Nanobody mutations against the Lactobacillus toxin MazF

Target, MazF: MNLGDIFITYLEYEDVPNGKSRPVLYIEQDDEFYYVFKITSKYQNKSKRIRAKYVKITDWQKSGLNKESWIDCNKRYQLRIDKTRLKGIGNLTVTDLNNLKKFMW

Starting nanobody, numbered sequentially along the chain: EVQLVESGGGQVETGGSLRLSCQASGSNFFIIEMAWFRQRPGKEREFVATIIALSGSTTYGSSVKGRFTISRDNAKSTVYLQMNSLKPEDTAVYYCYAGTFSRSSWGQGTQVTVSS

Co-folded model of the target and the binder:
């Protein structure tokens, strides 16, 4: 697993007690957790404050996504390695990885 | 793995200024926090200043607040420490620190010496 790999996994919604399987961006891991950002296609429905921490994935087709998508940097998710299944679908292009690095550091 | 290289240390008279730089490099990392620590002669390493990448929030140690300023240039993966109104008590080895989501890294340090 490398920084910028894209997986499908189950994430709970923040404000209700259920969730869905969705794309996530792999960042790193330790012995206990995967650390990921959520990838979302729901940009227009978000407040300006929330969208301020979205990073557009310009090459989403090449990255294995099926629609225009953004990296949601508002929350870092910690996923237990022993309870999480990650299904690989692609990775960020160099262009999109560099755009994320300019935003984050 | 993150590699950190400090520069800008040296000798300066009391009341003078110095600017430290720390450049981060390497692959497969995202830095979420950069900081400066220092180790004065005979003392333990102590916190000087930090900057959070996403928020830009800064925090300073009480002994340097108002005199030192931490800043960043994300495009260059570099953090700076502007040190003004330097005192002999600021004489120390200054260390750059970077935190990722799960790991931390330290630079080798740069010596700052403030003479009377």
């Amino acid at each position: 697993m490398n920084l910028g790999d894209i997986f499908i996994t189950y994430l709970e919604y923040e404000d209700v007690p259920n969730g869905k399987s969705r794309p996530v961006l792999y960042i790193e891991q330790d012995d206990e957790f995967y650390y990921v950002f959520k990838i979302t296609s729901k940009y227009q429905n978000k407040s300006k404050r929330i969208r301020a921490k979205y990073v557009k994935i310009t090459d989403w087709q090449k990255s294995g996504l099926n629609k225009e998508s953004w990296i949601d940097c508002n929350k870092r998710y910690q996923l237990r390695i022993d309870k999480t299944r990650l299904k690989g679908i692609g990775n960020l292009t160099v262009t999109d990885l560099n755009n994320l690095k300019k935003f984050m550091w | 793995e993150v590699q950190l290289v400090e520069s800008g240390g040296g000798q300066v008279e009391t009341g003078g200024s110095l600017r430290l730089s720390c450049q981060a490099s390497g692959s497969n990392f995202f830095i979420i926090e950069m900081a400066w620590f220092r180790q004065r002669p005979g003392k333990e390493r102590e916190f000087v200043a930090t900057i959070i990448a996403l928020s830009g929030s800064t925090t300073y140690g009480s002994s340097v607040k108002g005199r030192f300023t931490i800043s960043r240039d994300n495009a260059k993966s570099t953090v700076y420490l502007q040190m003004n109104s330097l005192k002999p008590e600021d004489t120390a080895v200054y260390y750059c620190y970077a935190g990722t989501f799960s790991r931390s890294s330290w630079g080798q340090g740069t010596q700052v010496t403030v003479s009377s």

All structures were computed, and every effect on binding was inferred from those models rather than measured.

Candidate 1. Editing the binder by Ser102Ala was predicted to make it bind more strongly. This CDR3 serine had hydrogen-bonded to target Glu28 through both side chain and backbone, and rested against target Tyr35. Alanine kept the backbone bond and lay against both residues, while binder Phe101 lost a backbone bond to target Arg76. The hydroxyl appeared dispensable, perhaps because binder Thr100 and Arg103 already offered Glu28 polar partners. The candidate became the baseline.

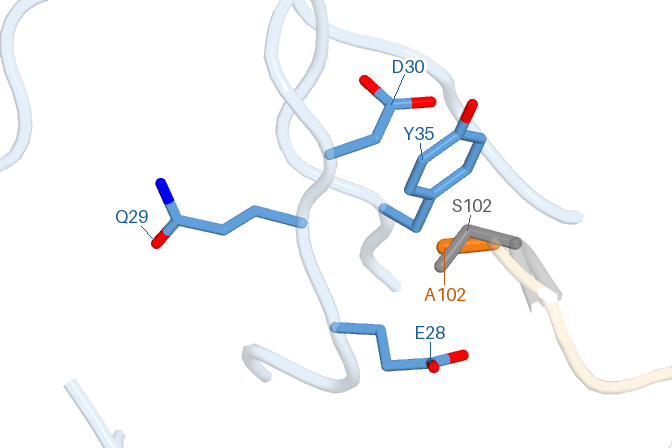
Ser102Ala near target Glu28, Gln29, Asp30 and Tyr35, with the old side chain gray, the new one orange and target residues blue. In every panel, a dashed line is a polar contact in that particular model; a bond that most other predictions lack is treated as absent in the text.

Candidate 2. Engineered into the baseline, the Ile32Lys mutation roughly preserved predicted binding. The CDR1 isoleucine had leaned on target Arg76, which lysine only grazed, and binder Asn74 lost contact with target Trp105. A positive charge near an arginine can be costly, but a flexible lysine at the edge of the interface could probably turn away. The baseline was unchanged.

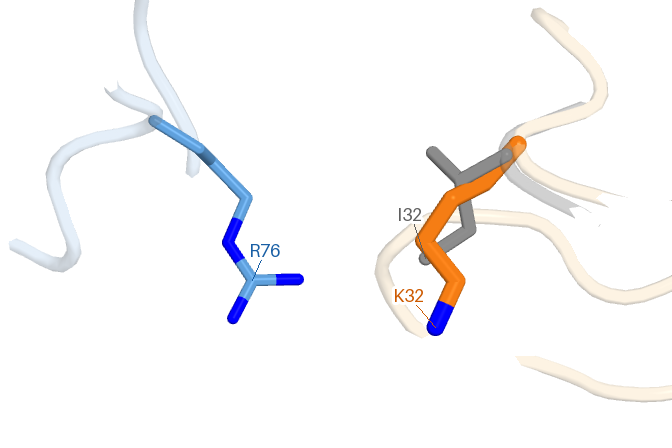
Ile32Lys beside target Arg76.

Candidate 3. Relative to the baseline, Phe30Gly greatly weakened the predicted association. The CDR1 phenylalanine had nestled between target Leu3 and Ile27 and the helix bearing Leu97, Leu100, Lys101 and Met104. With glycine, the binder could not be placed reliably on the target. Removing the ring presumably left this largely hydrophobic pocket empty and may also have loosened the loop. The mutation was dropped.

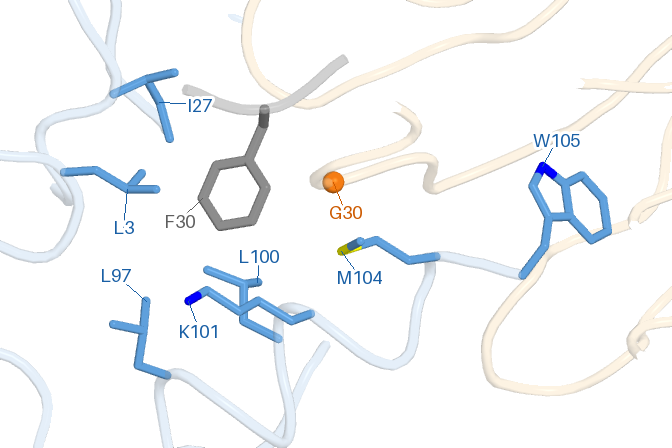
Phe30Gly among target Leu3, Ile27, Leu97, Leu100, Lys101, Met104 and Trp105.

Candidate 4. With Ala53Met, the binder was expected to bind about as strongly as the baseline. Alanine and methionine at this CDR2 position both touched Trp105, the last residue of the target chain. There was evidently room for a longer nonpolar side chain, but it reached no new partner. Ala53 stayed.

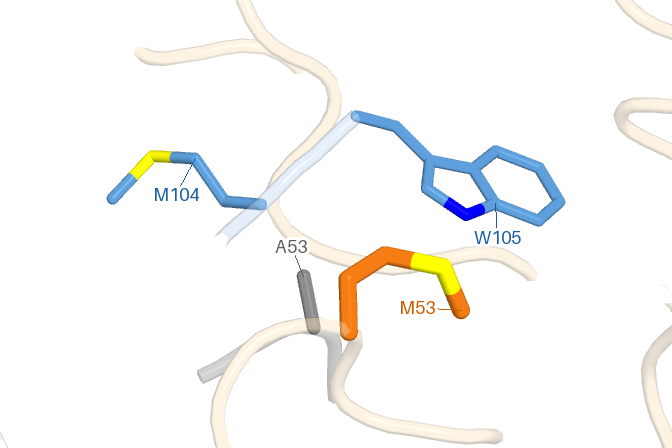
Ala53Met next to target Met104 and Trp105.

Candidate 5. Introduced into the baseline, the Ile31Arg mutation sharply loosened modelled binding. Isoleucine in CDR1 had lain against target Trp105, whereas the arginine variant gave no trustworthy arrangement of the complex. A long, charged side chain probably fitted poorly where a compact, branched one had sat, although there were no reliable new contacts to confirm this. Ile31 was retained.

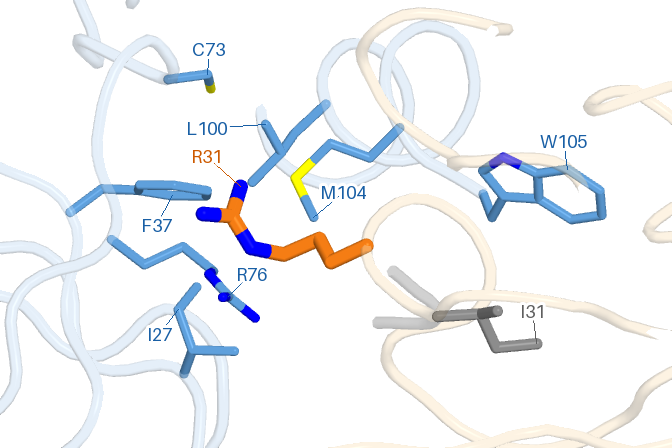
Ile31Arg laid onto the earlier design's pose, with target Ile27, Phe37, Cys73, Arg76, Leu100, Met104 and Trp105.

Candidate 6. Compared with the baseline, Phe101Gln weakened the computed association by a wide margin. This CDR3 ring had contacted target Ile27, Glu28, Tyr35 and Phe37 on the strands, along with Arg76 and Met104, while its backbone hydrogen-bonded to Glu28. The glutamine variant had no dependable binding geometry. A flexible, polar amide was likely a poor substitute for a flat hydrophobic ring among these aromatic and aliphatic neighbours. The baseline stood.

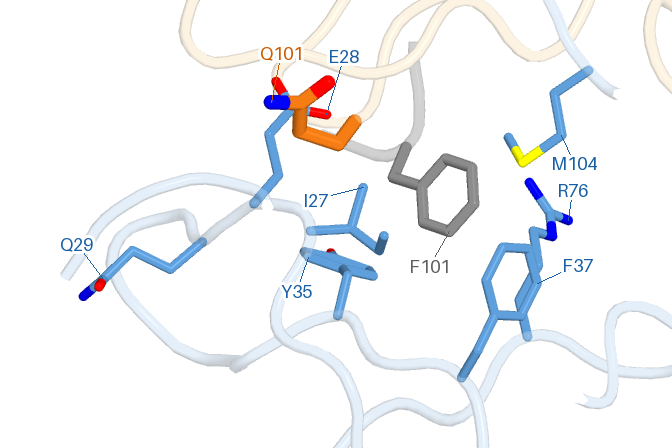
Phe101Gln laid onto the earlier design's pose, with target Ile27, Glu28, Gln29, Tyr35, Phe37, Arg76 and Met104.

Candidate 7. When edited by Ser55Gly and Gly99Lys together, the binder was predicted to bind more strongly. Neither position 55 in CDR2 nor position 99 in CDR3 made lasting contact with the target, before or after, and binder Ile31 lost its close contact with target Trp105. The contacts therefore did not explain the gain. Exchanging glycines changes a loop's freedom and might have helped position neighbouring residues, but neither mutation was tried alone. Both entered the baseline.

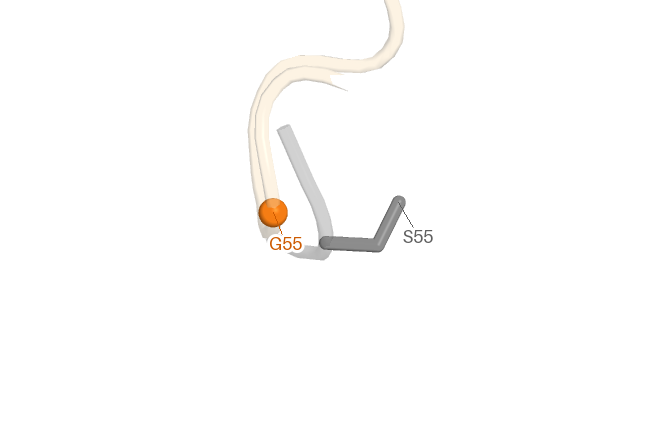
Ser55Gly, with no target residue close enough to be drawn.

Candidate 8. Built into the baseline, the Ala53Gln and Leu54Asp mutations loosened predicted binding. In CDR2, Ala53 had touched target Trp105 and Leu54 had rested on target Phe103. Gln53 contacted target Met104 and Trp105 and hydrogen-bonded to the backbone of Phe103 and Met104. Asp54 left Phe103 and formed a salt bridge with target Lys53, while binder Val79 lost Trp105. The new polar bonds may not have repaid the lost hydrophobic contact and the cost of shedding water, though the two mutations' shares were unresolved. Neither was kept.

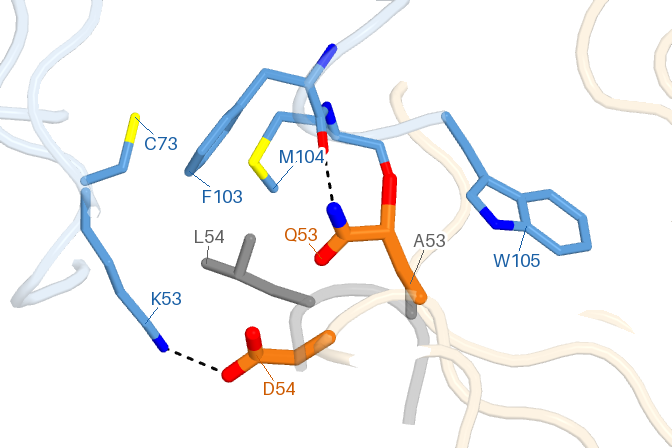
Ala53Gln and Leu54Asp near target Lys53, Cys73, Phe103, Met104 and Trp105.

Candidate 9. Relative to the baseline, Asn28Thr with Ala102Phe greatly weakened the modelled association. Binder Asn28 in CDR1 had hydrogen-bonded to the backbone of target Leu3, and Ala102 had sat against target Glu28 and Tyr35 with a backbone bond to Glu28. No credible pose emerged for the double mutant. A ring may have crowded the spot that suited alanine, or the shorter threonine may have missed Leu3; the candidate could not distinguish these. Both mutations were set aside.

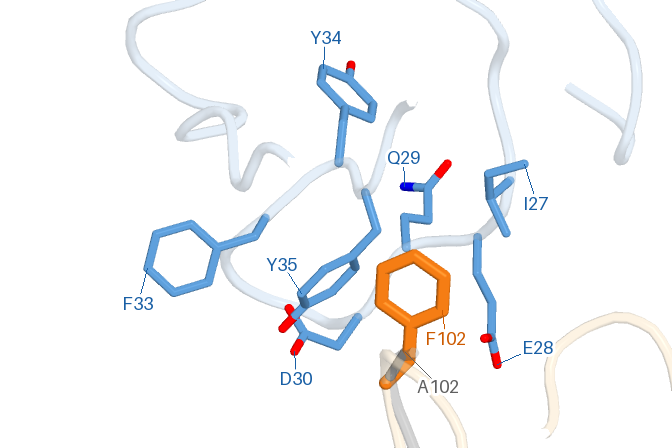
Ala102Phe laid onto the earlier design's pose, with target Ile27, Glu28, Gln29, Asp30, Phe33, Tyr34 and Tyr35.

Candidate 10. Carrying Phe29Leu and Phe101Val, the binder was expected to bind much less strongly. Phe29 in CDR1 had only brushed target Leu3 and Glu28, and leucine made no persistent contact. Val101 kept the backbone bond to Glu28 and still met target Ile27, Tyr35 and Arg76, but no longer reached Phe37 or Met104 or lay against Glu28. New contacts from binder Ile31 and Asn74 to target Trp105 did not compensate. An underfilled site at 101 would agree with candidate 6, although Phe29 might also have supported its own loop. The baseline remained.

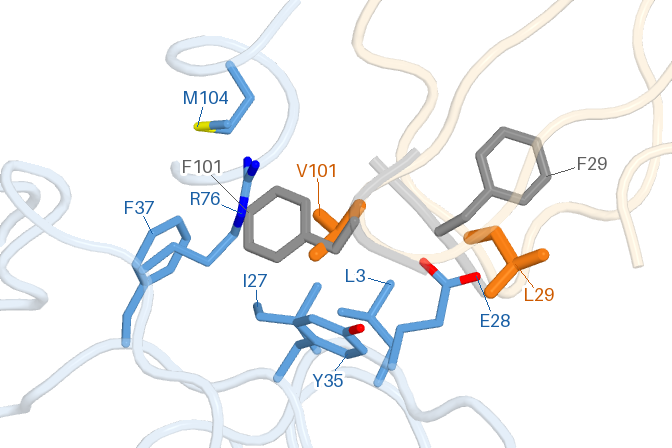
Phe101Val and Phe29Leu with target Leu3, Ile27, Glu28, Tyr35, Phe37, Arg76 and Met104.

Candidate 11. Engineered into the baseline, the Ala53Leu mutation tightened predicted binding. Like alanine, leucine contacted target Trp105, but the binder framework met that tryptophan differently: Ser77 gained contact, while Arg72 and Val79 lost theirs. Leucine may have fitted the indole ring more closely. Since methionine had brought no gain on an earlier baseline, shape seemed to matter beyond simple hydrophobic bulk. This candidate became the baseline.

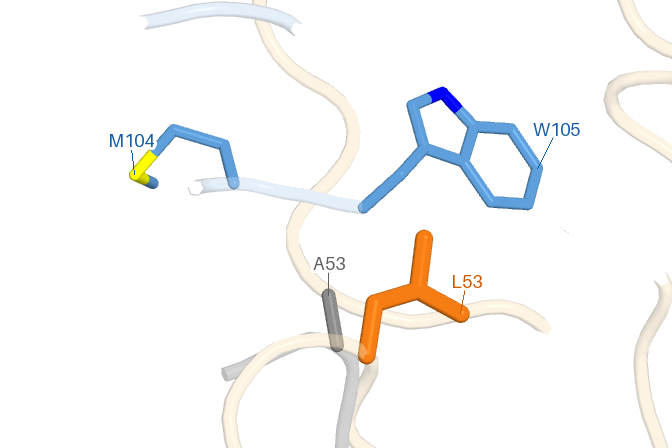
Ala53Leu next to target Met104 and Trp105.

Candidate 12. Against the baseline, Ile31Met severely weakened the computed association. Ile31 had by then been only at the fringe of target Met104 and Trp105, while methionine lay squarely against Trp105. Binder Leu54 added contact and a backbone hydrogen bond with Met104, and binder Arg72 regained Trp105. These gains did not account for the result. As arginine had also fared badly here, the branched isoleucine may have mattered for the shape of CDR1. It was kept.

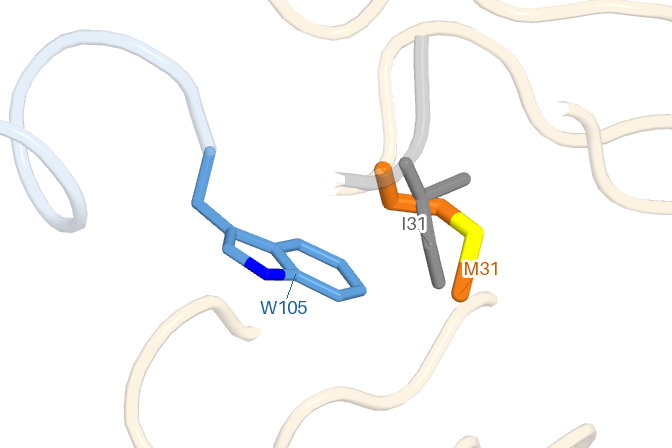
Ile31Met beside target Trp105.

Candidate 13. Editing the binder by Leu54Lys was predicted to make it bind less strongly. Leucine had rested on target Phe103; lysine still touched that residue and added a hydrogen bond to its backbone. The charged side chain was probably a poorer cover for the aromatic ring, and nearby target Lys53 may have repelled it. As in candidate 8, extra polar bonding came without a predicted benefit. Leu54 stayed.

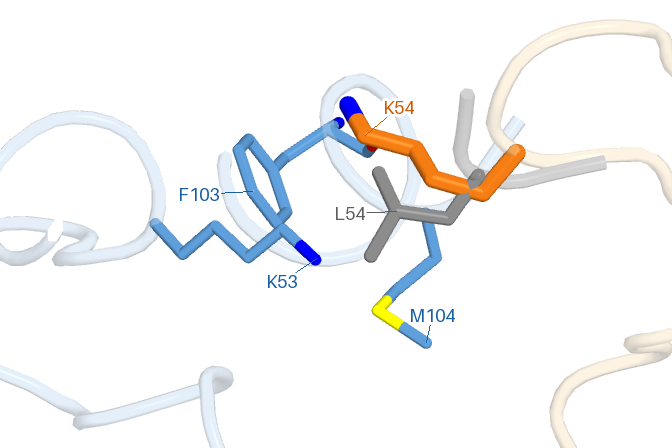
Leu54Lys near target Lys53, Phe103 and Met104.

Candidate 14. Placed in the baseline, the Phe101Gly mutation drastically loosened modelled binding. The ring's contacts with target Ile27, Glu28, Tyr35, Phe37, Arg76 and Met104 gave way to a complex too uncertain to interpret. Glycine could in principle still have made the backbone bond to Glu28, so the result suggested that the side chain was needed to anchor CDR3. The mutation was discarded.

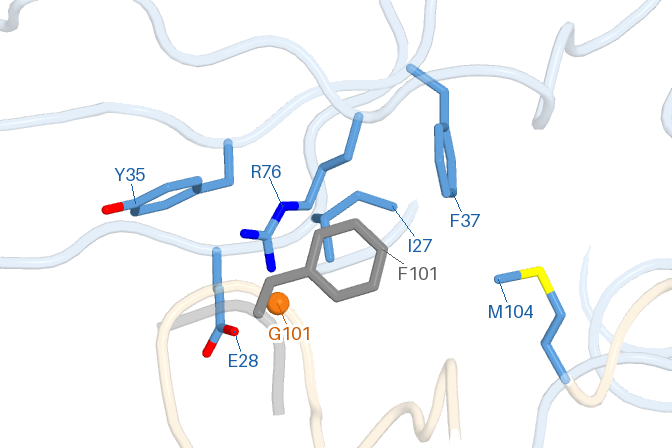
Phe101Gly among target Ile27, Glu28, Tyr35, Phe37, Arg76 and Met104.

Candidate 15. Relative to the baseline, Ile52Phe with Leu53Phe weakened the predicted association. Position 52 in CDR2 stayed clear of the target with either residue, and Phe53 touched target Trp105 as leucine had. Binder Ile31 gained contact with Trp105, while binder Leu54 shifted from target Phe103 to Met104. Adjacent rings may have displaced the loop, but the effect could not be assigned to either one. Neither was carried forward.

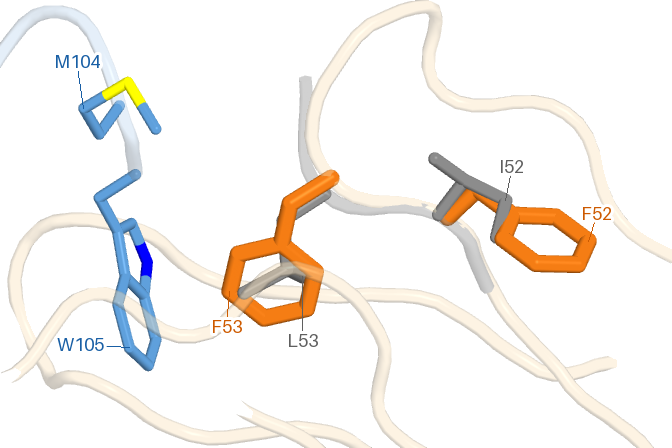
Leu53Phe and Ile52Phe with target Met104 and Trp105.

Candidate 16. With Leu54Tyr and Phe101Trp, the binder was expected to bind less strongly. Tyr54 kept leucine's contact with target Phe103 and also reached target Lys53. Trp101 retained target Ile27, Tyr35, Phe37, Arg76 and the backbone bond to Glu28, and added Val36, but no longer lay against Glu28 or Met104. Binder Arg103 also lost its salt bridge to Glu28. The larger ring may have nudged CDR3 out of place, though Tyr54 could have contributed to the loss. The baseline was unchanged.

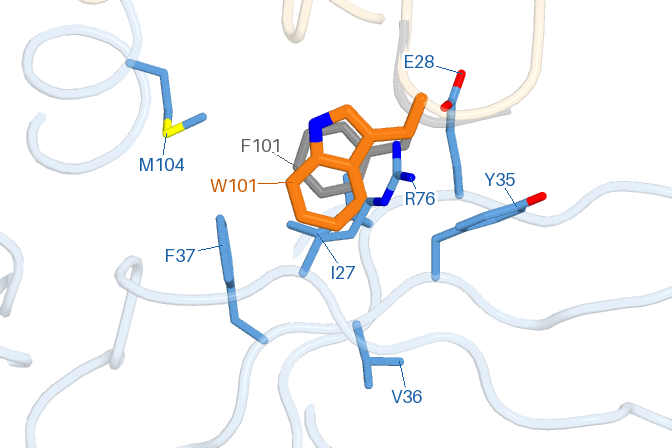
Phe101Trp among target Ile27, Glu28, Tyr35, Val36, Phe37, Arg76 and Met104.

Candidate 17. Introduced into the baseline, the Ile32Ala mutation left computed binding about the same. Both isoleucine and alanine only skimmed target Arg76, and binder Leu54 picked up a contact with target Lys53. Together with candidate 2, this suggested that the side chain at 32 contributed little, whether long and charged or small and nonpolar. The baseline kept Ile32.

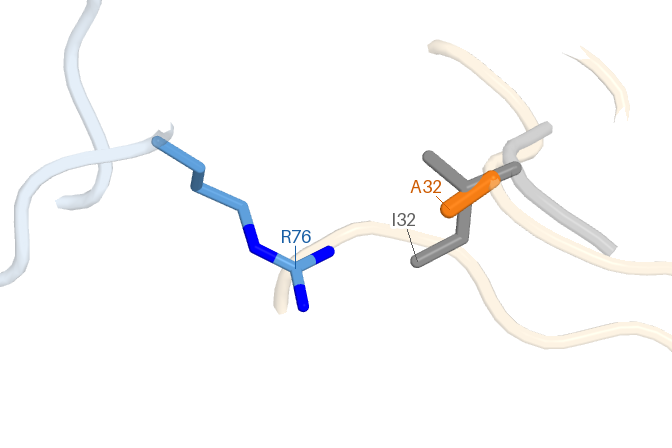
Ile32Ala beside target Arg76.

Candidate 18. Compared with the baseline, Asn28Phe with Leu53Tyr greatly weakened the modelled association. Binder Asn28 had lightly touched target Asn2, Leu3, Ile27 and Glu28, whereas phenylalanine grazed only Leu3. Tyr53 remained against target Trp105, which binder Ala24 and Ile31 now contacted too, while binder Arg103 lost its hydrogen bond to the backbone of target Gln29. The added bulk may have shifted the binder on the target, with neither mutation separately accountable. Both were dropped.

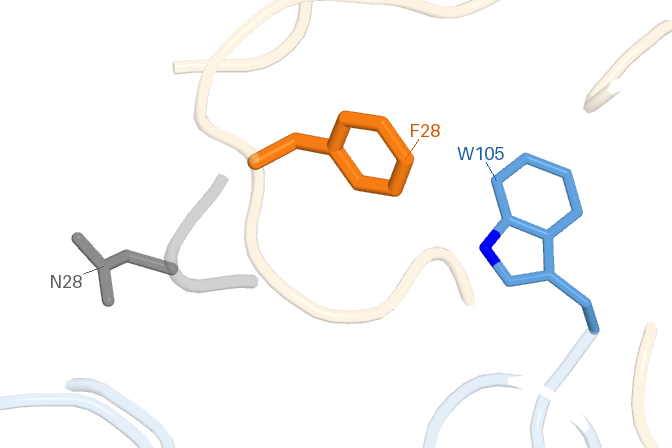
Asn28Phe, with the old binder laid onto the new pose and target Trp105 drawn.

Candidate 19. When edited by Leu53Val, the binder was predicted to bind less strongly. Valine still touched target Trp105, binder Ile31 gained contact with that residue, and binder Ala102 gained contact with target Gln29. These additions did not explain the decline. Valine is shorter and branches nearer the backbone, so it may have matched the tryptophan less well than leucine. Leu53 was retained.

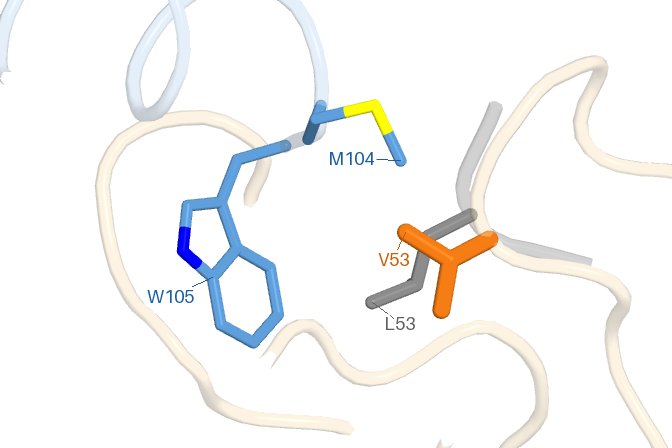
Leu53Val next to target Met104 and Trp105.

The best design was candidate 11, which carried Ala53Leu, Ser55Gly, Gly99Lys and Ser102Ala. It was predicted to bind far better than the starting nanobody, with moderate confidence in the modelled interface.

Final sequence: EVQLVESGGGQVETGGSLRLSCQASGSNFFIIEMAWFRQRPGKEREFVATIILLGGSTTYGSSVKGRFTISRDNAKSTVYLQMNSLKPEDTAVYYCYAKTFARSSWGQGTQVTVSS

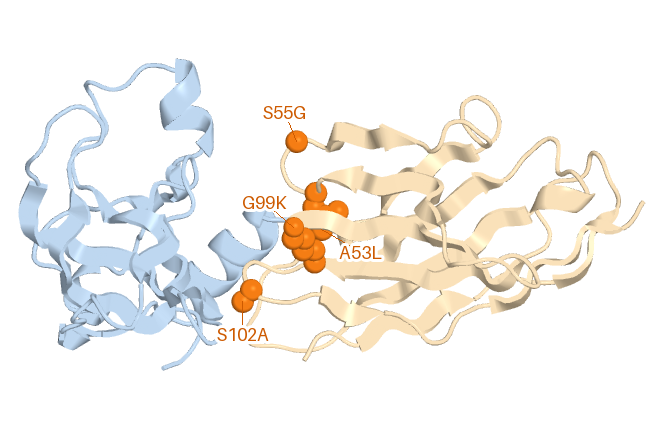
The whole final complex, with the target pale blue, the binder pale orange and side chains that differ from the start shown as orange spheres.

For this target, the predictions favored two phenylalanine anchors. Binder Phe30 filled the hydrophobic site formed by target Leu3, Ile27, Leu100, Lys101 and Met104, and binder Phe101 lay among target Ile27, Tyr35, Phe37, Arg76 and Met104. Glycine at either position, or glutamine at 101, was strongly disfavored, and paired mutants with valine or tryptophan at 101 also lost ground.

Around target Trp105 and Phe103, the models favored leucines at binder positions 53 and 54, with binder Met34 and framework Arg72, Asn74 and Ser77 also meeting Trp105. The main polar partner was target Glu28, held by a hydrogen bond from binder Thr100, backbone bonds from 101 and 102, and a salt bridge from Arg103. At 102, a small alanine was preferred to serine.

The predictions also favored keeping binder Ile31 despite its modest contacts, and Gly55 with Lys99 as a pair, while position 32 tolerated both substitutions tried. They argued against charge at 54, valine in place of Leu53 and, less conclusively because those mutations came in pairs, aromatic rings at 28, 53 or 102. Added contacts or hydrogen bonds were not in themselves a sign of stronger predicted binding.